Researcher: This site on a Serratia marcescens glycosyltransferase is mostly helical and mixes charged side chains with nonpolar patches, so a nanobody must cover hydrophobic surface without stranding charges away from water.

The target sequence is: MAAVATPGHVYPMLAIARHLIAQGHQVRVMTGALFRERAEAAGANFVPFDAQVDFDYRHLEEHFPARAALPPGNAQMALALKDFFAAPIPLLDRQLRAAIAAEKTDLLMVENCFYGVLPLLQSAERPPVFGIGVTPLSYSSRDAIFYGPRIPPALLPKALTREQLVDEETRVLLDEVQQSFDTALVQAGGRALDRPFTDALIGGCERFLQLATTALEYERDLPSGVRFVGPLRSGCLP

The starting nanobody is: QVQLQESGGGLVQAGGSLRLSCAASGNTFSINSMGWYRQAPGKEREFVAAITSNGRAYYADSVKGRFTISRDNAKNTVYLQMNSLKPEDTAVYYCASNIPLYWGQGTQVTVSS

Here is the predicted structure of the unmutated complex.
Amino acid sequence: MAAVATPGHVYPMLAIARHLIAQGHQVRVMTGALFRERAEAAGANFVPFDAQVDFDYRHLEEHFPARAALPPGNAQMALALKDFFAAPIPLLDRQLRAAIAAEKTDLLMVENCFYGVLPLLQSAERPPVFGIGVTPLSYSSRDAIFYGPRIPPALLPKALTREQLVDEETRVLLDEVQQSFDTALVQAGGRALDRPFTDALIGGCERFLQLATTALEYERDLPSGVRFVGPLRSGCLP
Amino acid sequence: QVQLQESGGGLVQAGGSLRLSCAASGNTFSINSMGWYRQAPGKEREFVAAITSNGRAYYADSVKGRFTISRDNAKNTVYLQMNSLKPEDTAVYYCASNIPLYWGQGTQVTVSS
Repeated sequence: MAAVATPGHVYPMLAIARHLIAQGHQVRVMTGALFRERAEAAGANFVPFDAQVDFDYRHLEEHFPARAALPPGNAQMALALKDFFAAPIPLLDRQLRAAIAAEKTDLLMVENCFYGVLPLLQSAERPPVFGIGVTPLSYSSRDAIFYGPRIPPALLPKALTREQLVDEETRVLLDEVQQSFDTALVQAGGRALDRPFTDALIGGCERFLQLATTALEYERDLPSGVRFVGPLRSGCLP
Repeated sequence: QVQLQESGGGLVQAGGSLRLSCAASGNTFSINSMGWYRQAPGKEREFVAAITSNGRAYYADSVKGRFTISRDNAKNTVYLQMNSLKPEDTAVYYCASNIPLYWGQGTQVTVSS
């Protein structure tokens, strides 16, 4: 399993890991070093991120000082997508491939914002990959800005609407984000994407499981008004 | 694995100019945002400017219109052109990459009145 090093992405994956371990499966969890004790308490083998791509989510401003210096809005969001999600791809890809090569891997599970998997999804030879939707994107889908609710909720300000993203400056920012993903993929030895980066993860997996309903079963304590809305795939419509 | 080396600091009179350079080693420069930060004695490090891999620049309000950040991906180098310098710009200037976060050693800029 691999997840972005924040509680909102790690904890749902650890809930799945506990269940799989109880069924007799051997689970390795790759995420930030801060989550070692929680992963090991779940019974998983822990694989920390390389220090070069790791961070402490409680001190994001120290790890992303340029982002922290920007006011909330589209520019801050675009910078975060470039720096937090796209730029780490080559290093995450190298570490992920090294982990797969070190031990027999029957299945890889990634949460929906672990874009480090994108170069591997482009590979001819790899284990099967299941994508896990850990963000409750269904209740914000009417306010989804671009490519649907594939941007992590922590990086998607509630004030952003489709109307705020129709202007030319916003579209230029989003095109630059896509270019950053394409450049990171080429740097990793892959190729530029043929679709939005958000759709590329979902469409590249053998299965994609939206956990809004599964999180309901395991947690039993969901907020009022959470709705299941499947992922929107722009390239799926005839 | 990224190493950052700043240069171009020094003493300058108010109203003068300096150009800082930051040479990066490693294979992730072209996909990385690069930034300049500064720390005056007894103060916390503050943001000065950043430039994305695509060349989009961001500036702190205190330096807008006076400072220009640029990059040369062929040379793995980021620059900070500092014009109309003020005594308040006196600080150690640090270059940083953004993922992974690495800091250079810093270069002293001193602006005399």

Modeller: Every structure and binding change here is a computed prediction, not a measurement. Numbering runs sequentially along each chain, without an antibody scheme. Each trial alters the best design so far, the template.

Researcher: In CDR1, binder Ser33 hydrogen-bonds to target Asp83. Does S33M improve or worsen binding?

Modeller: It greatly worsens predicted binding, and no reliable pose emerges. Methionine cannot replace the hydroxyl's bond and may be too long for the space.

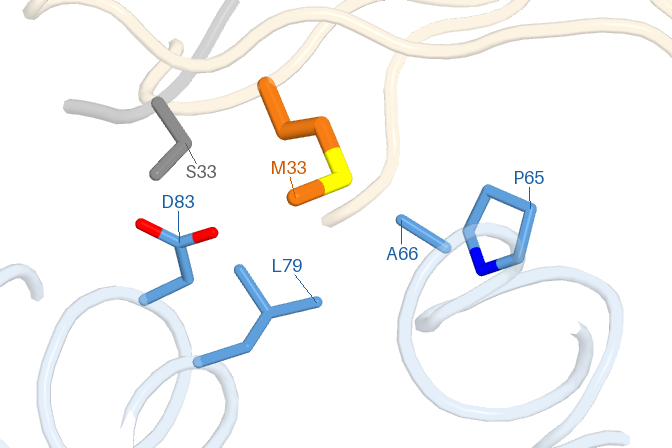
S33M near target Leu79 and Asp83, with the old side chain gray, the new one orange and target residues blue. Here and below, any dashes link polar atoms that lie close in one sampled model; the discussion ignores those that don't recur across predictions.

Researcher: Binder Tyr58 rests against target Leu70, Asn98 meets target Asp83, and Tyr102 grazes target Gln52. Are Y58I, N98R and Y102H together favourable or unfavourable?

Modeller: Strongly unfavourable in the prediction, with the binder's placement uncertain. Lost aromatic packing or crowding by arginine could contribute, but no single replacement can be blamed.

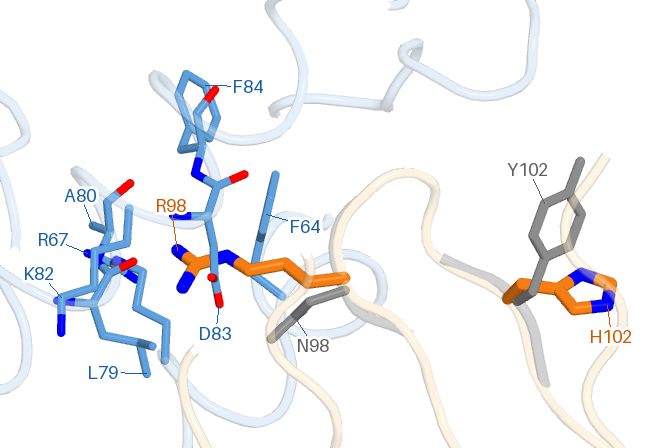
N98R and Y102H in overlaid designs, with target Phe64, Lys82 and Asp83.

Researcher: In CDR2, binder Asn54 hydrogen-bonds to target Lys82, Gln179 and Ser180 and touches Glu176. Is N54Y an improvement?

Modeller: No, a large predicted regression, without a trustworthy pose. A compact amide both donates and accepts hydrogen bonds, and a bulky ring probably cannot reach the same partners.

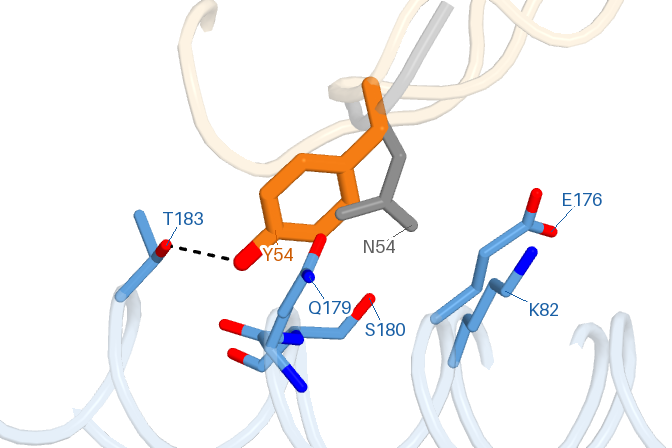
N54Y with target Lys82, Gln179 and Ser180.

Researcher: Binder Arg56 forms a salt bridge with target Glu176, lies against Leu173 and sits near the like charge of Lys82. Does R56K help or hurt?

Modeller: It hurts modelled binding severely, leaving no dependable pose. Lysine keeps the charge, so arginine's reach and flat, hydrogen-bonding guanidinium group probably matter.

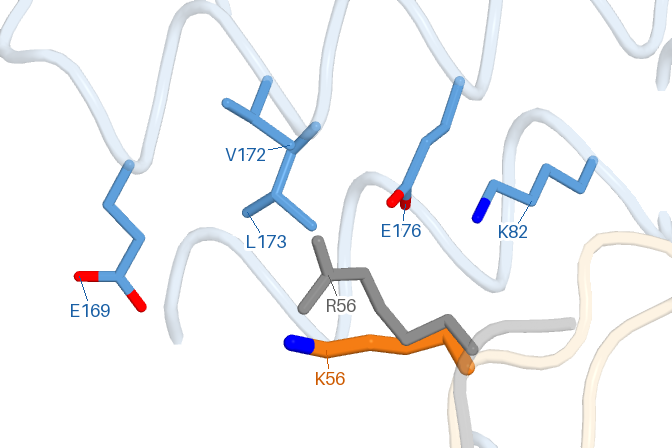
R56K with target Lys82, Leu173 and Glu176.

Researcher: Back at binder Asn54, with its bonds to target Lys82, Gln179 and Ser180, is N54K favourable or unfavourable?

Modeller: Very unfavourable, as computed, and the complex is poorly defined. Although target Glu176 is nearby, lysine likely breaks the amide's network while bringing positive charge close to target Lys82.

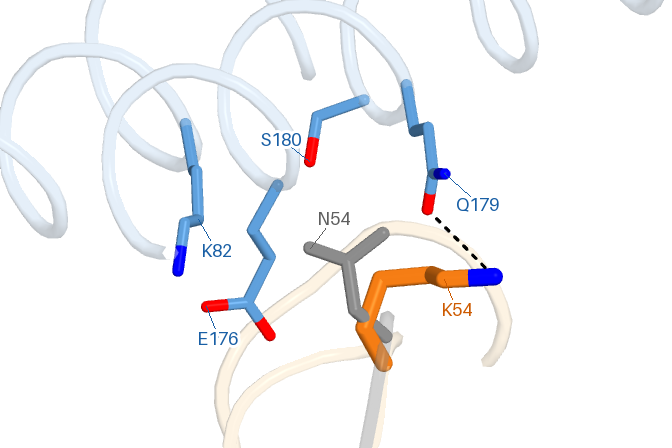
N54K with target Lys82, Glu176 and Ser180.

Researcher: Binder Thr28, in CDR1, only brushes target Gln187. Does T28I represent an improvement?

Modeller: No, predicted binding is about the same, so the template stays. Ile28 makes no lasting contact, and although some contacts shift elsewhere, this position seems peripheral.

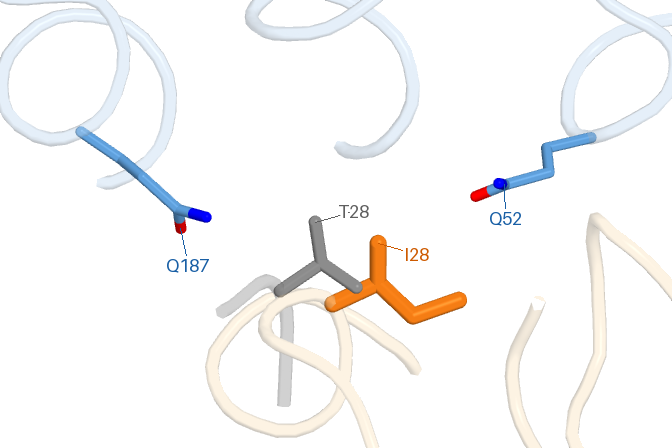
T28I with target Gln52 and Gln187.

Researcher: S33D replaces the binder hydroxyl that bonds to target Asp83. Does it improve or worsen binding?

Modeller: It worsens predicted binding sharply, and no pose is convincing. The two carboxylates would probably repel. Taken with methionine, this suggests a need for a small, neutral hydrogen-bond donor.

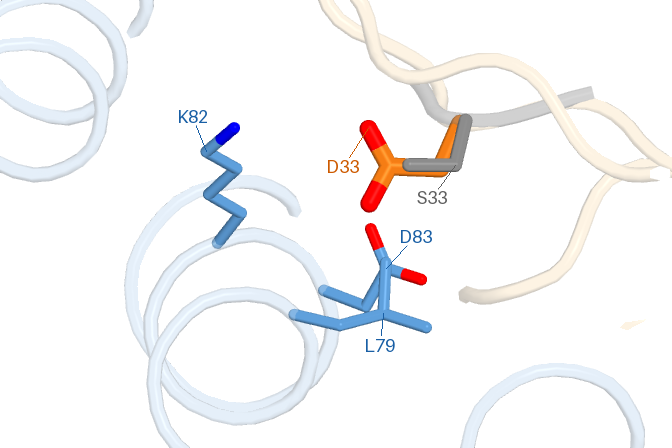
S33D in overlaid designs, with target Leu79, Lys82 and Asp83.

Researcher: Binder Ile31, in CDR1, nestles among target Ala87, Pro90, Thr183 and Gln187. Is I31L favourable or unfavourable?

Modeller: Favourable in the prediction, so it enters the template. Leu31 keeps those neighbours and adds target Ala184, perhaps because branching farther from the backbone fits better between the helices. Elsewhere, binder Thr52 gains a bond to target Lys82 and the Ser33 backbone one to target Asp83, while binder Ile99 leaves target Ala87 and Pro88.

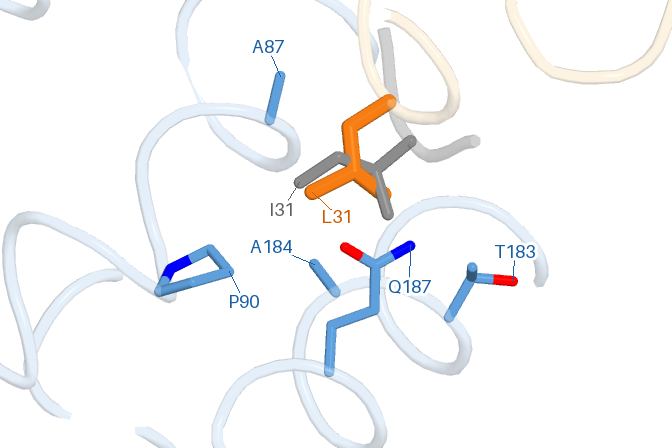
I31L with target Ala87, Pro90 and Ala184.

Researcher: On this template, binder Arg56 still pairs with target Glu176 and touches Leu173. Is R56K an improvement here?

Modeller: No, it is again a large computed regression with no settled pose. The repeat supports the inference that charge alone is insufficient.

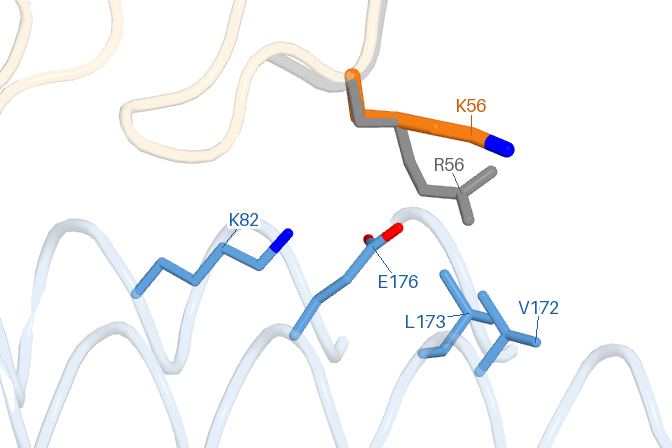
R56K with target Val172, Leu173 and Glu176.

Researcher: Binder Asn54 now bonds to the target's Glu176 backbone as well as Lys82, Gln179 and Ser180. Does N54G strengthen or weaken binding?

Modeller: It weakens predicted binding. Gly54 holds no stable contact, and binder Thr52 loses its bond to target Lys82. Glycine cannot crowd anything, so asparagine's bonds appear valuable in themselves.

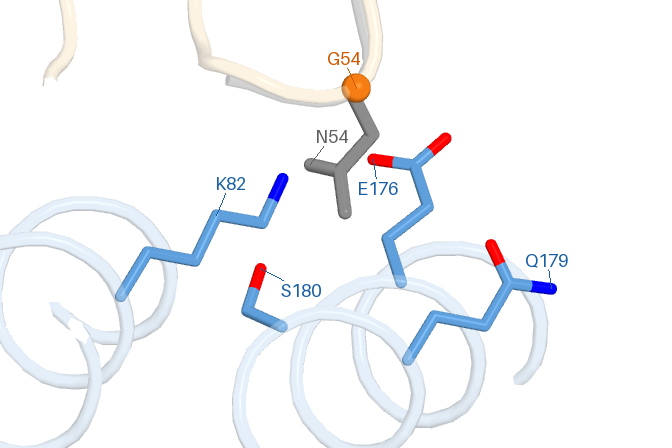
N54G with target Lys82, Glu176, Gln179 and Ser180.

Researcher: In CDR3, binder Ile99 leans on target Phe64 and Phe84. Is I99W favourable or unfavourable?

Modeller: Favourable, as modelled, and it is carried forward. Trp99 keeps both phenylalanines and reaches target Phe55, Leu60, His63 and Asp83. The broad indole probably fills this aromatic patch more completely, although binder Thr52 lets go of its bond to target Lys82.

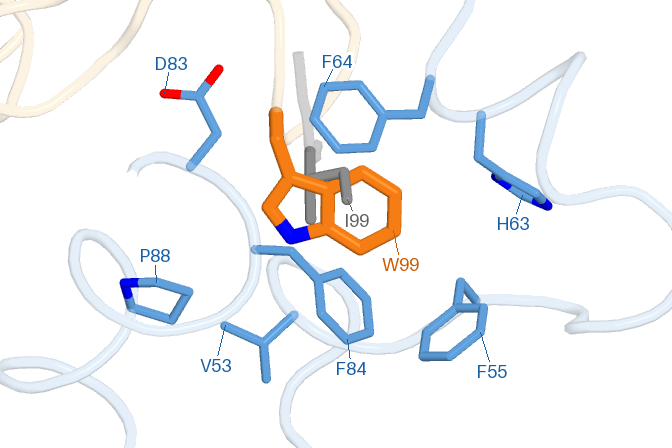
I99W with target Phe55, His63, Phe64 and Phe84.

Researcher: Binder Leu101, also in CDR3, covers target His63 and Pro65. Is L101R an improvement?

Modeller: No, a large predicted regression. Arg101 retains only His63, the binder's Ser33 backbone loses its bond to target Asp83, and binder Trp99 shifts its contacts. Arginine may be giving up nonpolar packing without finding a partner for its charge.

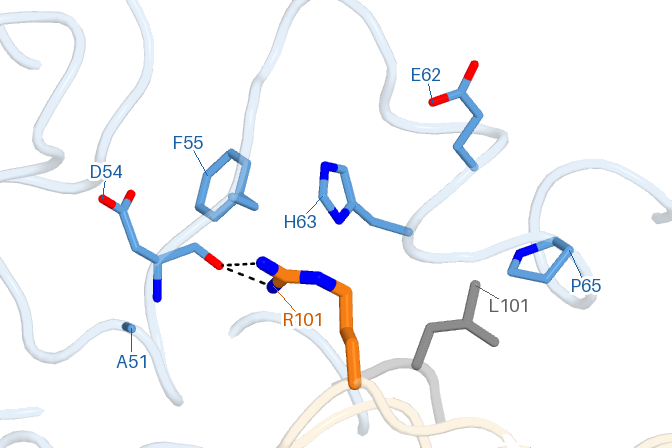
L101R with target Glu62, His63 and Pro65.

Researcher: Binder Leu31 contacts target Ala87, Pro90, Thr183, Ala184 and Gln187. Does L31Y improve or worsen binding?

Modeller: It worsens computed binding. Tyr31 hydrogen-bonds to Gln187 and keeps Thr183, but loses both alanines and the proline. The binder's Ser33 backbone bond also goes. The ring seems too large for this nonpolar niche.

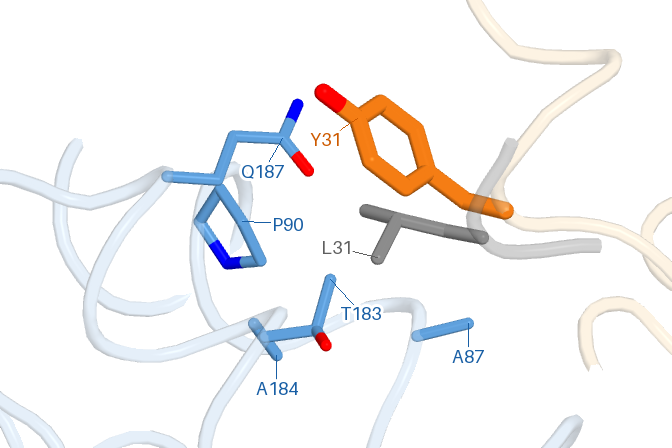
L31Y with target Ala87, Pro90 and Gln187.

Researcher: Binder Ser53 skims target Ser180, Pro100 touches target Gln52, and Leu101 lies on target His63 and Pro65. Are S53G, P100R and L101R together favourable or unfavourable?

Modeller: Favourable in the prediction, and all three join the template. Gly53 has no persistent contact, Arg100 keeps Gln52, and Arg101 touches His63 and forms a salt bridge with target Glu62. Binder Tyr37 also gains a bond to the target's Pro65 backbone. Since L101R alone fares badly, context matters. Removing proline may let CDR3 bring arginine to the glutamate, but the separate contributions are unresolved.

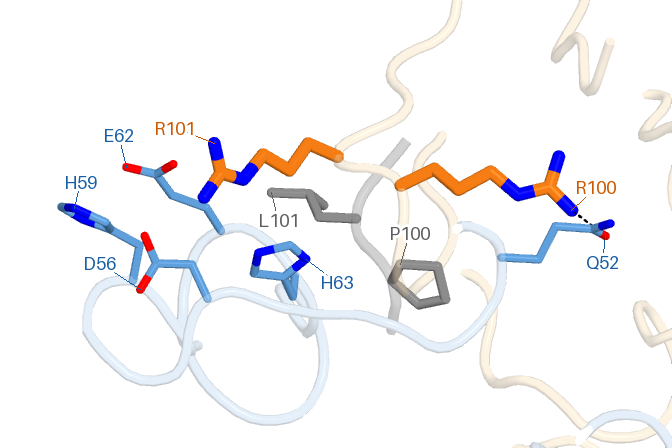
L101R and P100R in overlaid designs, with target Gln52, Glu62 and His63.

Researcher: Which design comes out best overall?

Modeller: The one carrying I31L, S53G, I99W, P100R and L101R. It is predicted to bind far better than the start, with a confidently modelled interface.

Its sequence is: QVQLQESGGGLVQAGGSLRLSCAASGNTFSLNSMGWYRQAPGKEREFVAAITGNGRAYYADSVKGRFTISRDNAKNTVYLQMNSLKPEDTAVYYCASNWRRYWGQGTQVTVSS

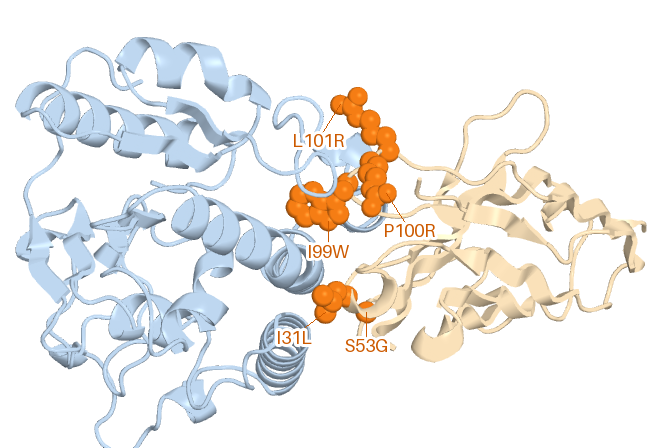
The whole final complex, with the target pale blue, the binder pale orange and side chains that differ from the start as orange spheres.

Researcher: What does this target want from a binder?

Modeller: The predictions favour well-fitted nonpolar side chains at two binder positions: leucine at 31, against target Ala87, Pro90 and Ala184, and tryptophan at 99, among target Phe55, Phe64 and Phe84. They also favour keeping the binder's polar anchors: Ser33 for target Asp83, Asn54 for target Lys82, Gln179 and Ser180, and Arg56 for target Glu176. Binder Arg101 is favoured only alongside Gly53 and Arg100, where it reaches target Glu62. On the binder, they argue against bulk or negative charge at 33, losing the amide at 54, lysine at 56 and tyrosine at 31.